# Exploring a minibinder interface on an HNH domain protein

The surface we are looking at belongs to an HNH domain-containing protein from Gammaproteobacteria. Our helical, 94-residue minibinder covered a cluster of tyrosines and phenylalanines, the edge of a short strand, a stretch rich in basic side chains, and part of the target's last helix.

The target sequence: MTTYERNQKYRNQAIAIHGDSCKACGFNFGEYYGEYAEGFIHIHHSVPVSTYEEPRALNPEVDLVPLCANCHSIVHRRKDKTLSVDELKTMIQSASGDV

The starting binder: SLALYIKIQAEGAAEAMKKAGVSVKEYIDFLKKLEEDPELFEAVMDLVREVEAKVRDKPNVSPDTPPEEYIREILAALFIIQNKTMKEKIKERQ

A model of the two together, with the target as the first chain:
């Protein structure tokens, strides 16, 4: 099984579990952009890789999370830190000002 | 609220596509390429970080606990970079 085929398997599992809406902000490409974008979402690897560098079996429920392009860029804004999805959700709520 | 954030995000992307003359299909295809190519994604992120530094023109704002204003500035910088990157990617395909 190639790396590409393995990544597609995990992607499909993550979408089946989480759906295709951004977990941080709720954005859905199909709802906003229409039929061509239906089912598109970026699958972010949210597993904190603490001290381990060896490959581990992914658990799509906890290790993978759908993010829209902007949220994905924000969690990777810094080279030395990846934000958690919970941190991002908190920041979005604060930045939005909930008018 | 998340609803307001979603609206701001979608309006920014739509404006960037209009300025660049990029269709929805082209934008979605570009995002798919970013997902498939980690080196391309990191190169785009390097550009985003460069533009963010220029836009911020502010001393020592902590990114670990950013204020609401800082988040809005990051979002604005990302929309500008996405527009520039879309234009460059389209030229490469021609």
């Amino acid at each position: 099984m190639t790396t590409y085929e393995r990544n597609q398997k995990y992607r499909n599992q993550a979408i089946a579990i989480h759906g295709d809406s951004c977990k941080a902000c709720g954005f859905n490409f199909g709802e906003y952009y229409g039929e061509y974008a239906e089912g598109f979402i970026h699958i972010h690897h949210s597993v904190p890789v603490s001290t381990y560098e060896e490959p581990r079996a992914l658990n799509p429920e906890v290790d993978l999370v759908p993010l829209c392009a902007n949220c994905h860029s924000i969690v990777h804004r810094r080279k030395d830190k990846t934000l958690s999805v919970d941190e991002l959700k908190t920041m979005i709520q604060s930045a939005s000002g909930d008018v | 609220s998340l609803a307001l954030y979603i609206k701001i995000q979608a309006e920014g992307a739509a404006e960037a596509m209009k300025k660049a003359g990029v269709s929805v299909k082209e934008y979605i295809d570009f995002l798919k390429k970013l997902e498939e190519d980690p080196e391309l994604f990191e190169a785009v992120m390097d550009l985003v970080r460069e533009v963010e530094a220029k836009v911020r023109d502010k001393p020592n704002v902590s990114p670990d606990t950013p204020p609401e204003e800082y988040i809005r500035e990051i979002l604005a910088a990302l929309f500008i970079i996405q527009n520039k990157t879309m234009k460059e990617k389209i030229k490469e395909r021609q």

Every structure and binding outcome here was computed, and none was measured. A script chose replacements in the binder, and each variant was compared with the baseline, the best design up to that point. Only a variant that beat the baseline was carried forward.

## Ala14Tyr

With Ala14Tyr, predicted affinity held about level. In the binder's first helix, alanine had only grazed target Tyr32. Tyrosine hydrogen-bonded to that residue's backbone and rested against target Tyr33, but binder Ile6 lost contact with target Cys25 and Gly26. Perhaps gain and loss cancelled.

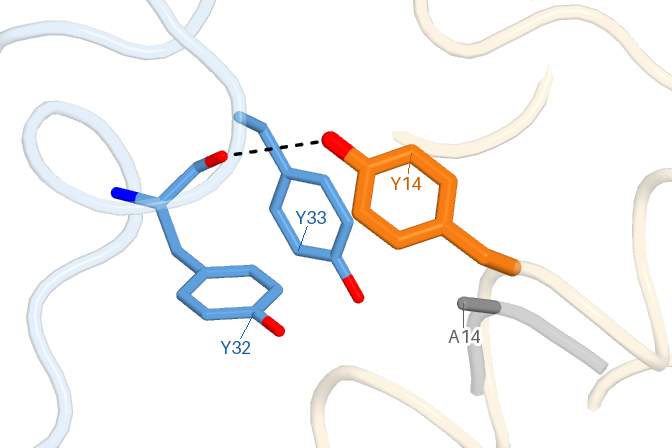
Ala14Tyr beside target Tyr32 and Tyr33, with the old side chain gray, the new one orange and target residues blue. Each close-up shows one of several predicted models, with close polar atoms joined by dashes; a bond that most other predictions lack is treated as absent in the text.

## Tyr5Ser/Tyr27Glu/Asp29Glu/Glu35Arg

This set appeared detrimental to predicted binding. No reliable complex emerged, so we can reason only from the old contacts. Binder Tyr5 had covered target Cys25, Cys71 and Ile92, while binder Tyr27 and Asp29 had met target Tyr33 and Tyr36. Binder Glu35 had formed a salt bridge with target Arg11. Removing two rings or reversing that charge could each have hurt.

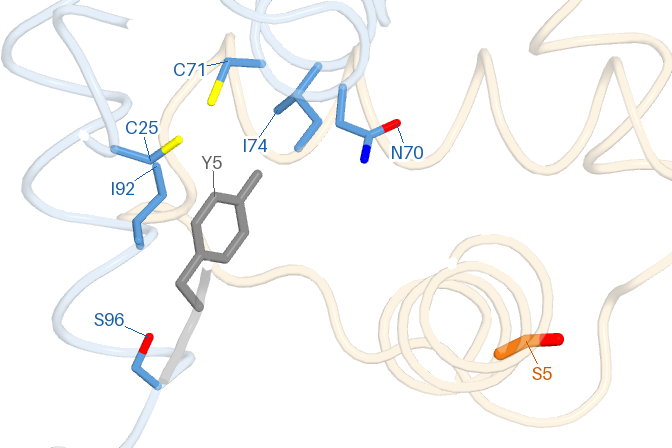
Tyr5Ser laid onto the earlier pose, near target Cys25, Cys71 and Ile92.

## Lys32Ser/Phe41Tyr/Glu68Ser/Arg72Lys

I'd call this variant neutral for predicted binding. At binder position 32, the shorter serine gave up most of lysine's contact with target Phe40. The new Tyr41 kept target His76 but lost His72. In the fourth helix, Ser68 met target Met91 instead of Ala95, which binder Lys72 now brushed. Together, these adjustments seemed tolerated.

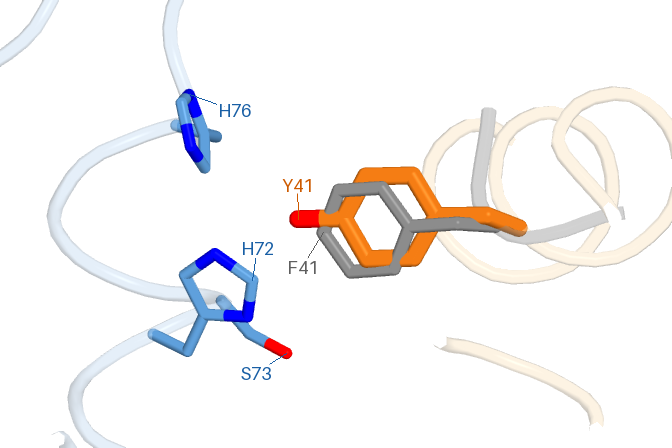
Phe41Tyr with target His72, Ser73 and His76.

## Glu11Phe/Ala14Asp/Leu31Asp/Tyr70Gln

Judging by the prediction, these replacements probably left the binder holding the target less tightly. Its placement became uncertain. Binder positions 11 and 14 had been peripheral, but Tyr70 had hydrogen-bonded to target Arg77, and binder Leu31 had nestled among target Phe29, Phe40 and Ala69. Burying a carboxylate in such a nonpolar pocket is costly, so I suspect Leu31Asp, although it was not tested alone.

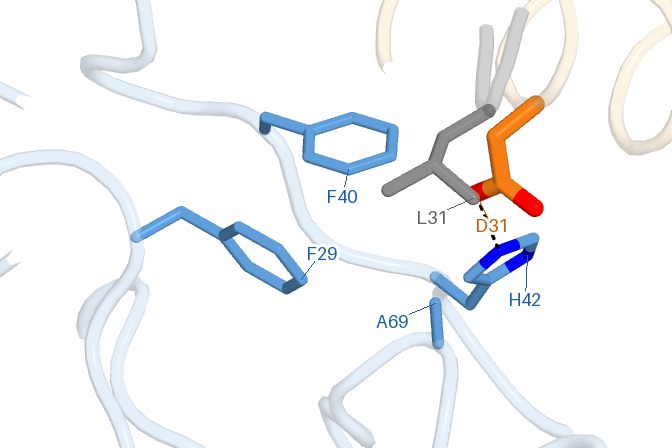
Leu31Asp among target Phe29, Phe40, His42 and Ala69.

## Ile6Gln/Met45Asn/Asp57Glu/Phe79Tyr

Here four replacements were examined together, and predicted binding was enhanced. Three nonpolar side chains gave way to ones that made hydrogen bonds: binder Gln6 to the backbone of target Cys25, binder Asn45 to target Ser73, and binder Tyr79 to target Asn70, against which its ring still lay. Glu57, in a binder loop, had no lasting target contact. Pairing the target's polar groups plausibly helped, though no single replacement can claim the credit. This variant became the baseline.

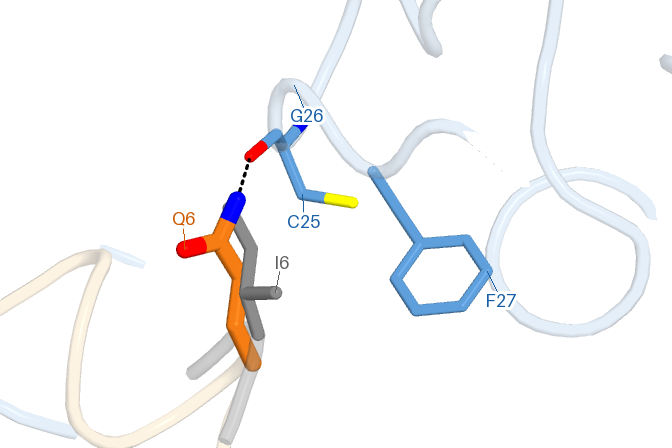
Ile6Gln beside target Cys25, Gly26 and Phe27.

## Leu34Arg/Glu35Leu

Once the binder underwent Leu34Arg/Glu35Leu, its complex was expected to form much less readily. No trustworthy arrangement was found. From the second helix, binder Glu35 had paired with target Arg11, leaned on His42 and hydrogen-bonded to the Ile43 backbone. Leucine can make neither polar interaction, and the new Arg34 may have added unwelcome positive charge nearby.

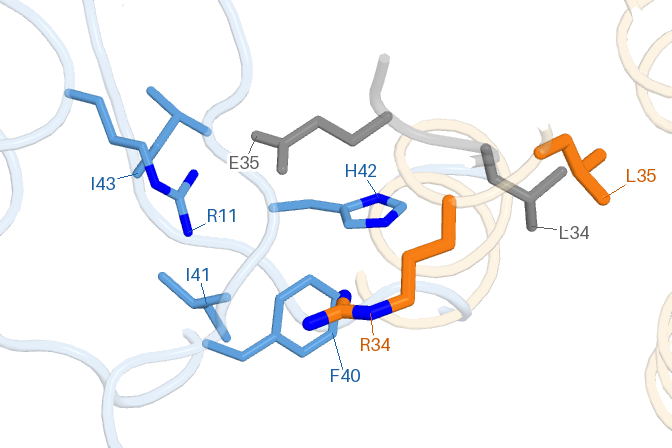
Leu34Arg/Glu35Leu laid onto the earlier pose, near target Arg11, His42 and Ile43.

## Lys7Gln/Ile71Leu

As a result of Lys7Gln/Ile71Leu, predicted affinity increased. Binder position 7 made no consistent target contact in either form. In the fourth helix, Leu71 retained target Met91 and Ala95 and also reached Ile92. Leucine branches farther from the backbone than isoleucine, which may have suited this nonpolar helix face, though an indirect effect of Gln7 remains possible. Binder Asp46 lost its salt bridge to target Lys79. Both replacements joined the baseline.

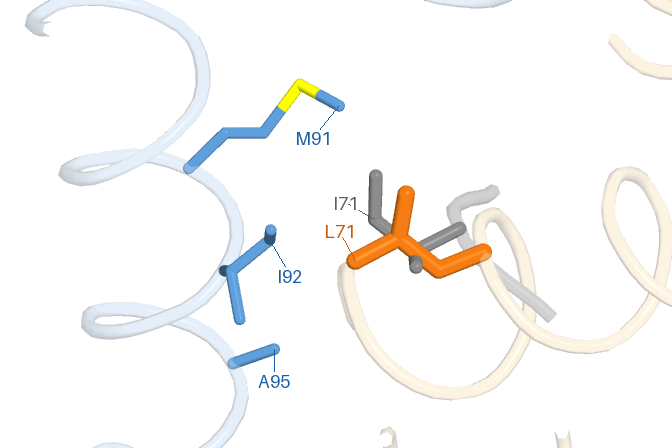
Ile71Leu against target Met91, Ile92 and Ala95.

## Leu31Ile/Arg56His

Leu31Ile/Arg56His appeared detrimental to modelled binding. The contacts offer little explanation: binder Ile31 kept leucine's partners, including the backbone hydrogen bond to target His42, and loop position 56 had no steady partner before or after. Contacts around target Arg77 to Lys79 were reshuffled. Isoleucine might fit the pocket less comfortably, but that is a guess.

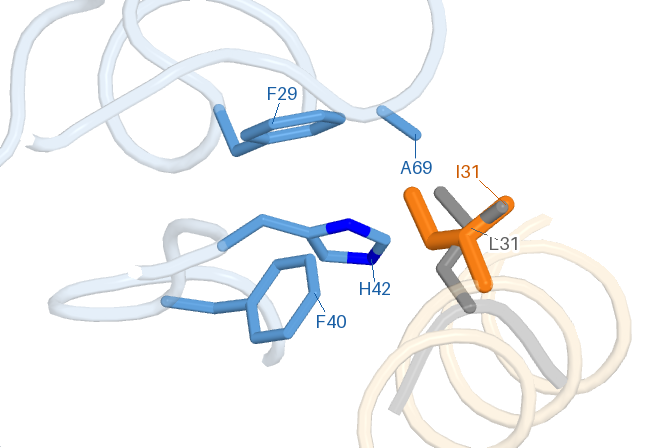
Leu31Ile among target Phe29, Phe40, His42 and Ala69.

## Ser1Gly/Gln9Ser/Met17Phe/Leu71Tyr

I'd call this combination a loser for predicted binding. Binder Gly1, Phe17 and Tyr71 all kept their predecessors' partners, but the short Ser9 lost glutamine's hydrogen bond to target Asn70. That loss may have mattered, as may the extra bulk of two rings.

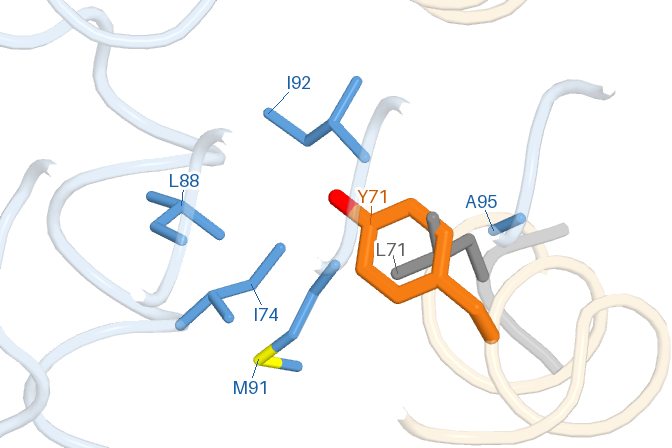
Leu71Tyr near target Met91, Ile92 and Ala95.

## Leu2Glu/Leu71Thr

This pair probably left the binder attached less tightly, according to the prediction. Binder Leu2 had rested on target Cys25, which glutamate only skimmed. Binder Thr71 lost target Met91 and Ile92 and scarcely reached Ala95. A charged residue and a small polar one were presumably poor substitutes for leucine on these nonpolar surfaces.

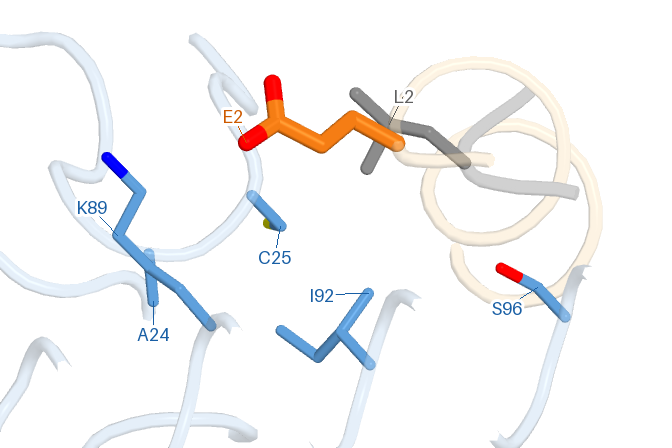
Leu2Glu near target Ala24, Cys25 and Ser96.

## Glu35His/Val44Leu/Glu52Gln/Glu68Pro

Here another set of four was examined, and computed binding was greatly diminished. The binder could not be placed with confidence. Its Glu35 and Glu52 had formed salt bridges with target Arg11 and Arg77, and both charges were now gone. Binder positions 44 and 68 had made only glancing contact, but proline could also have disturbed the fourth helix.

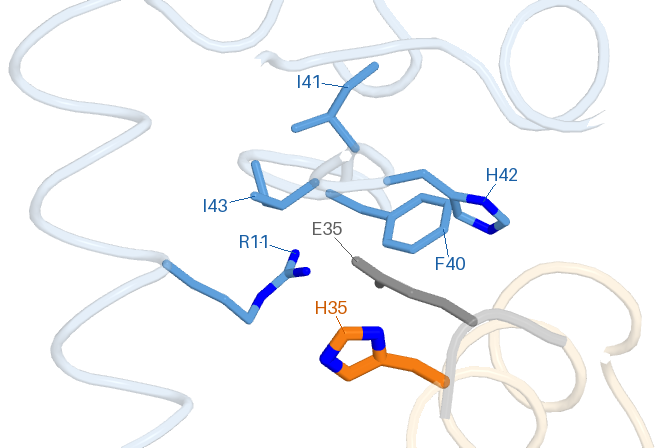
Glu35His laid onto the earlier pose, near target Arg11, His42 and Ile43.

## Leu2Phe

When the binder underwent Leu2Phe, its complex was predicted to form about as readily. The ring kept target Cys25 and added Ile92 and Gln93. This end of the first helix apparently had room for a larger nonpolar group, but touching more of the target brought no clear benefit, and leucine stayed.

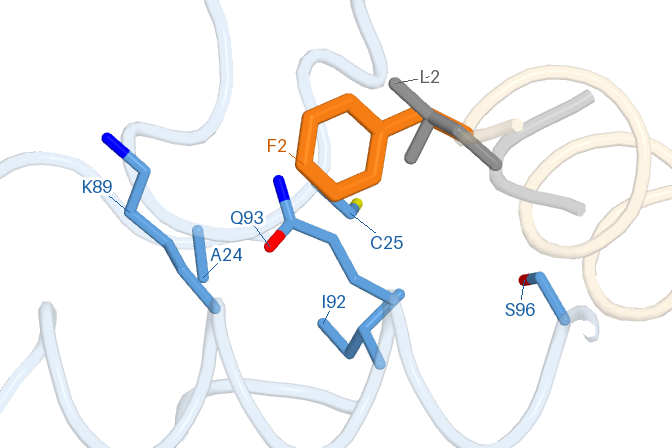
Leu2Phe near target Cys25, Ile92 and Gln93.

## Val55Gly

As a result of Val55Gly, predicted affinity increased sharply. Neither residue at this binder loop position made steady contact with the target, yet the binder's pose shifted. Binder Gln9 exchanged its hydrogen bond to target Asn70 for packing against Asn70 and Phe27, and binder Ile28 gained target Phe29. The binder's Ser1 and Met17 let go of target Ser96 and Tyr33.

Glycine allows backbone angles that valine resists, so the loop may have let the helices settle differently. That mechanism is an inference, but the replacement came alone and earns the credit. It entered the baseline.

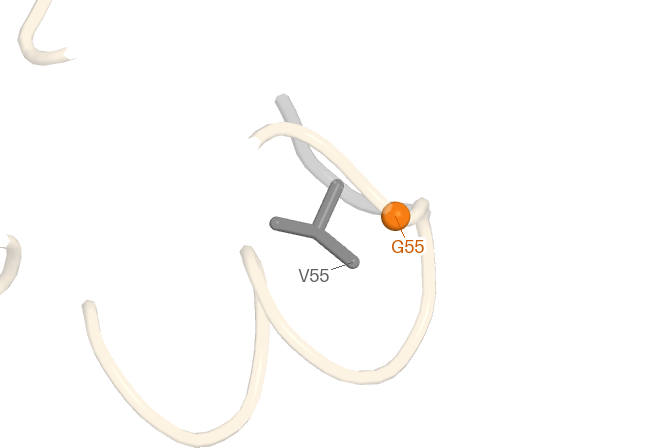
Val55Gly with the old binder laid onto the new pose and no target residue close enough to draw.

## Glu35Thr/Arg49Glu

Glu35Thr/Arg49Glu appeared detrimental to predicted binding. Binder Thr35 still touched target His42 but lost both Arg11 and the Ile43 backbone. In the third helix, binder Arg49 had hydrogen-bonded to the backbone of target His76 and Arg77. Glutamate cannot donate such bonds, and it hardly engaged this basic stretch despite its complementary charge. Either loss could explain the result.

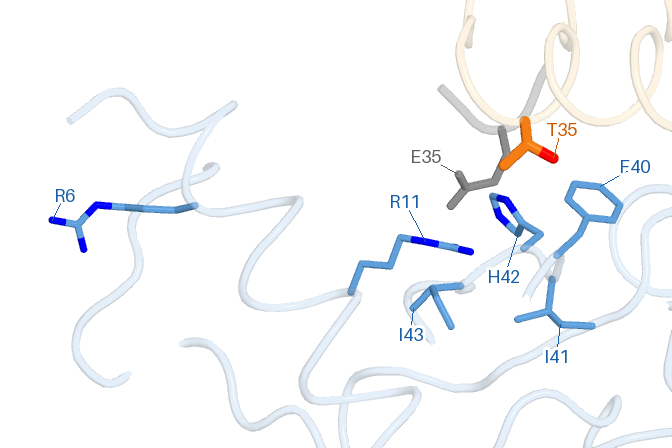
Glu35Thr near target Arg11, His42 and Ile43.

## Tyr27Val/Glu52Asp

I'd call Tyr27Val/Glu52Asp a heavy loser for predicted binding. There was no dependable complex to inspect. Binder Tyr27 had lain against target Tyr33, whereas binder Glu52 by now only brushed target Arg77. Losing the ring seems the likelier cause, though both valine and aspartate are also relatively poor helix formers.

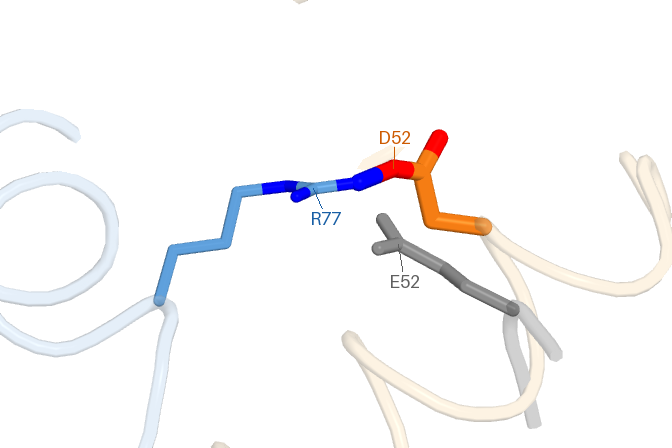
Glu52Asp beside target Arg77.

## Ala10Val/Asp29Glu/Glu35Asn/Arg49Met

As modelled, this variant probably gripped the target less tightly. Binder Val10 added contact with target Phe27, and binder Glu29 preserved the hydrogen bond to target Tyr36. The new Asn35 kept the bond to the target's Ile43 backbone but lacked the charge to pair with Arg11. The new Met49 touched target Arg77 without arginine's backbone bonds. Those polar losses may have outweighed the gains.

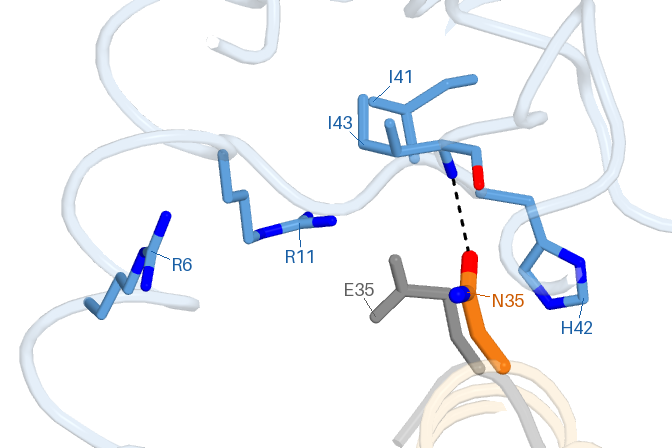
Glu35Asn near target Arg11, His42 and Ile43.

## Leu31Phe/Glu36Met

Here Leu31Phe/Glu36Met was examined, and predicted binding was severely diminished. Binder Phe31 retained target Phe40 and Ala69 but lost Phe29 and the backbone bond to His42. The binder's Tyr27 and Ile28 also came away from target Tyr33. Since binder position 36 had no steady target contact either way, I suspect the ring was too large for the pocket and displaced the second helix.

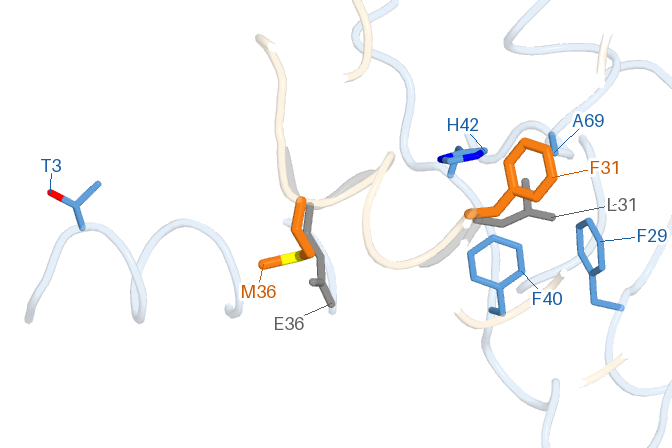
Leu31Phe/Glu36Met with target Phe29, Phe40, His42 and Ala69.

## The design and its target

The best design overall carried Ile6Gln/Lys7Gln/Met45Asn/Val55Gly/Asp57Glu/Ile71Leu/Phe79Tyr. It was predicted to bind far better than the starting binder, with a confidently modelled interface.

Its sequence: SLALYQQIQAEGAAEAMKKAGVSVKEYIDFLKKLEEDPELFEAVNDLVREVEAKGREKPNVSPDTPPEEYLREILAALYIIQNKTMKEKIKERQ

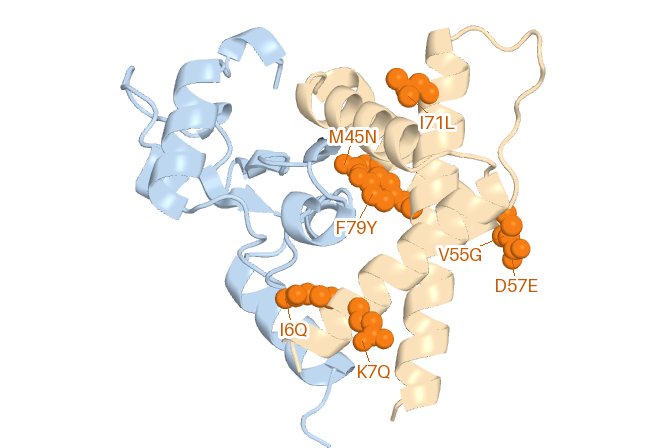
The whole final complex, with the target pale blue, the binder pale orange and side chains that differ from the start as orange spheres.

So what did this target want? The predictions favored a second helix with leucine at 31, filling the pocket of target Phe29, Phe40 and Ala69, and glutamate at 35, reaching target Arg11 and the Ile43 backbone. Alongside them, binder Tyr27 and Ile28 supplied nonpolar surface for the target's aromatic cluster, and binder Asp29 bonded to target Tyr36.

Around that core, they favored side chains that hydrogen-bond to the target's backbone: binder Gln6 to target Cys25, binder Arg49 to target His76 and Arg77, and binder Tyr79 to target Ala69. Away from the interface, they strongly favored glycine at binder position 55. Binder Asn45 and Leu71 arrived in improved variants, but neither was among the main contacts of the final pose.

The predictions argued against charge, altered branching or a ring at binder position 31, and against giving up the binder's Glu35, Tyr27 or Arg49. Those warnings all came from combined replacements, so the blame remains inferred. It is best supported at positions 31 and 35, where leucine and glutamate were replaced repeatedly and predicted binding fell every time.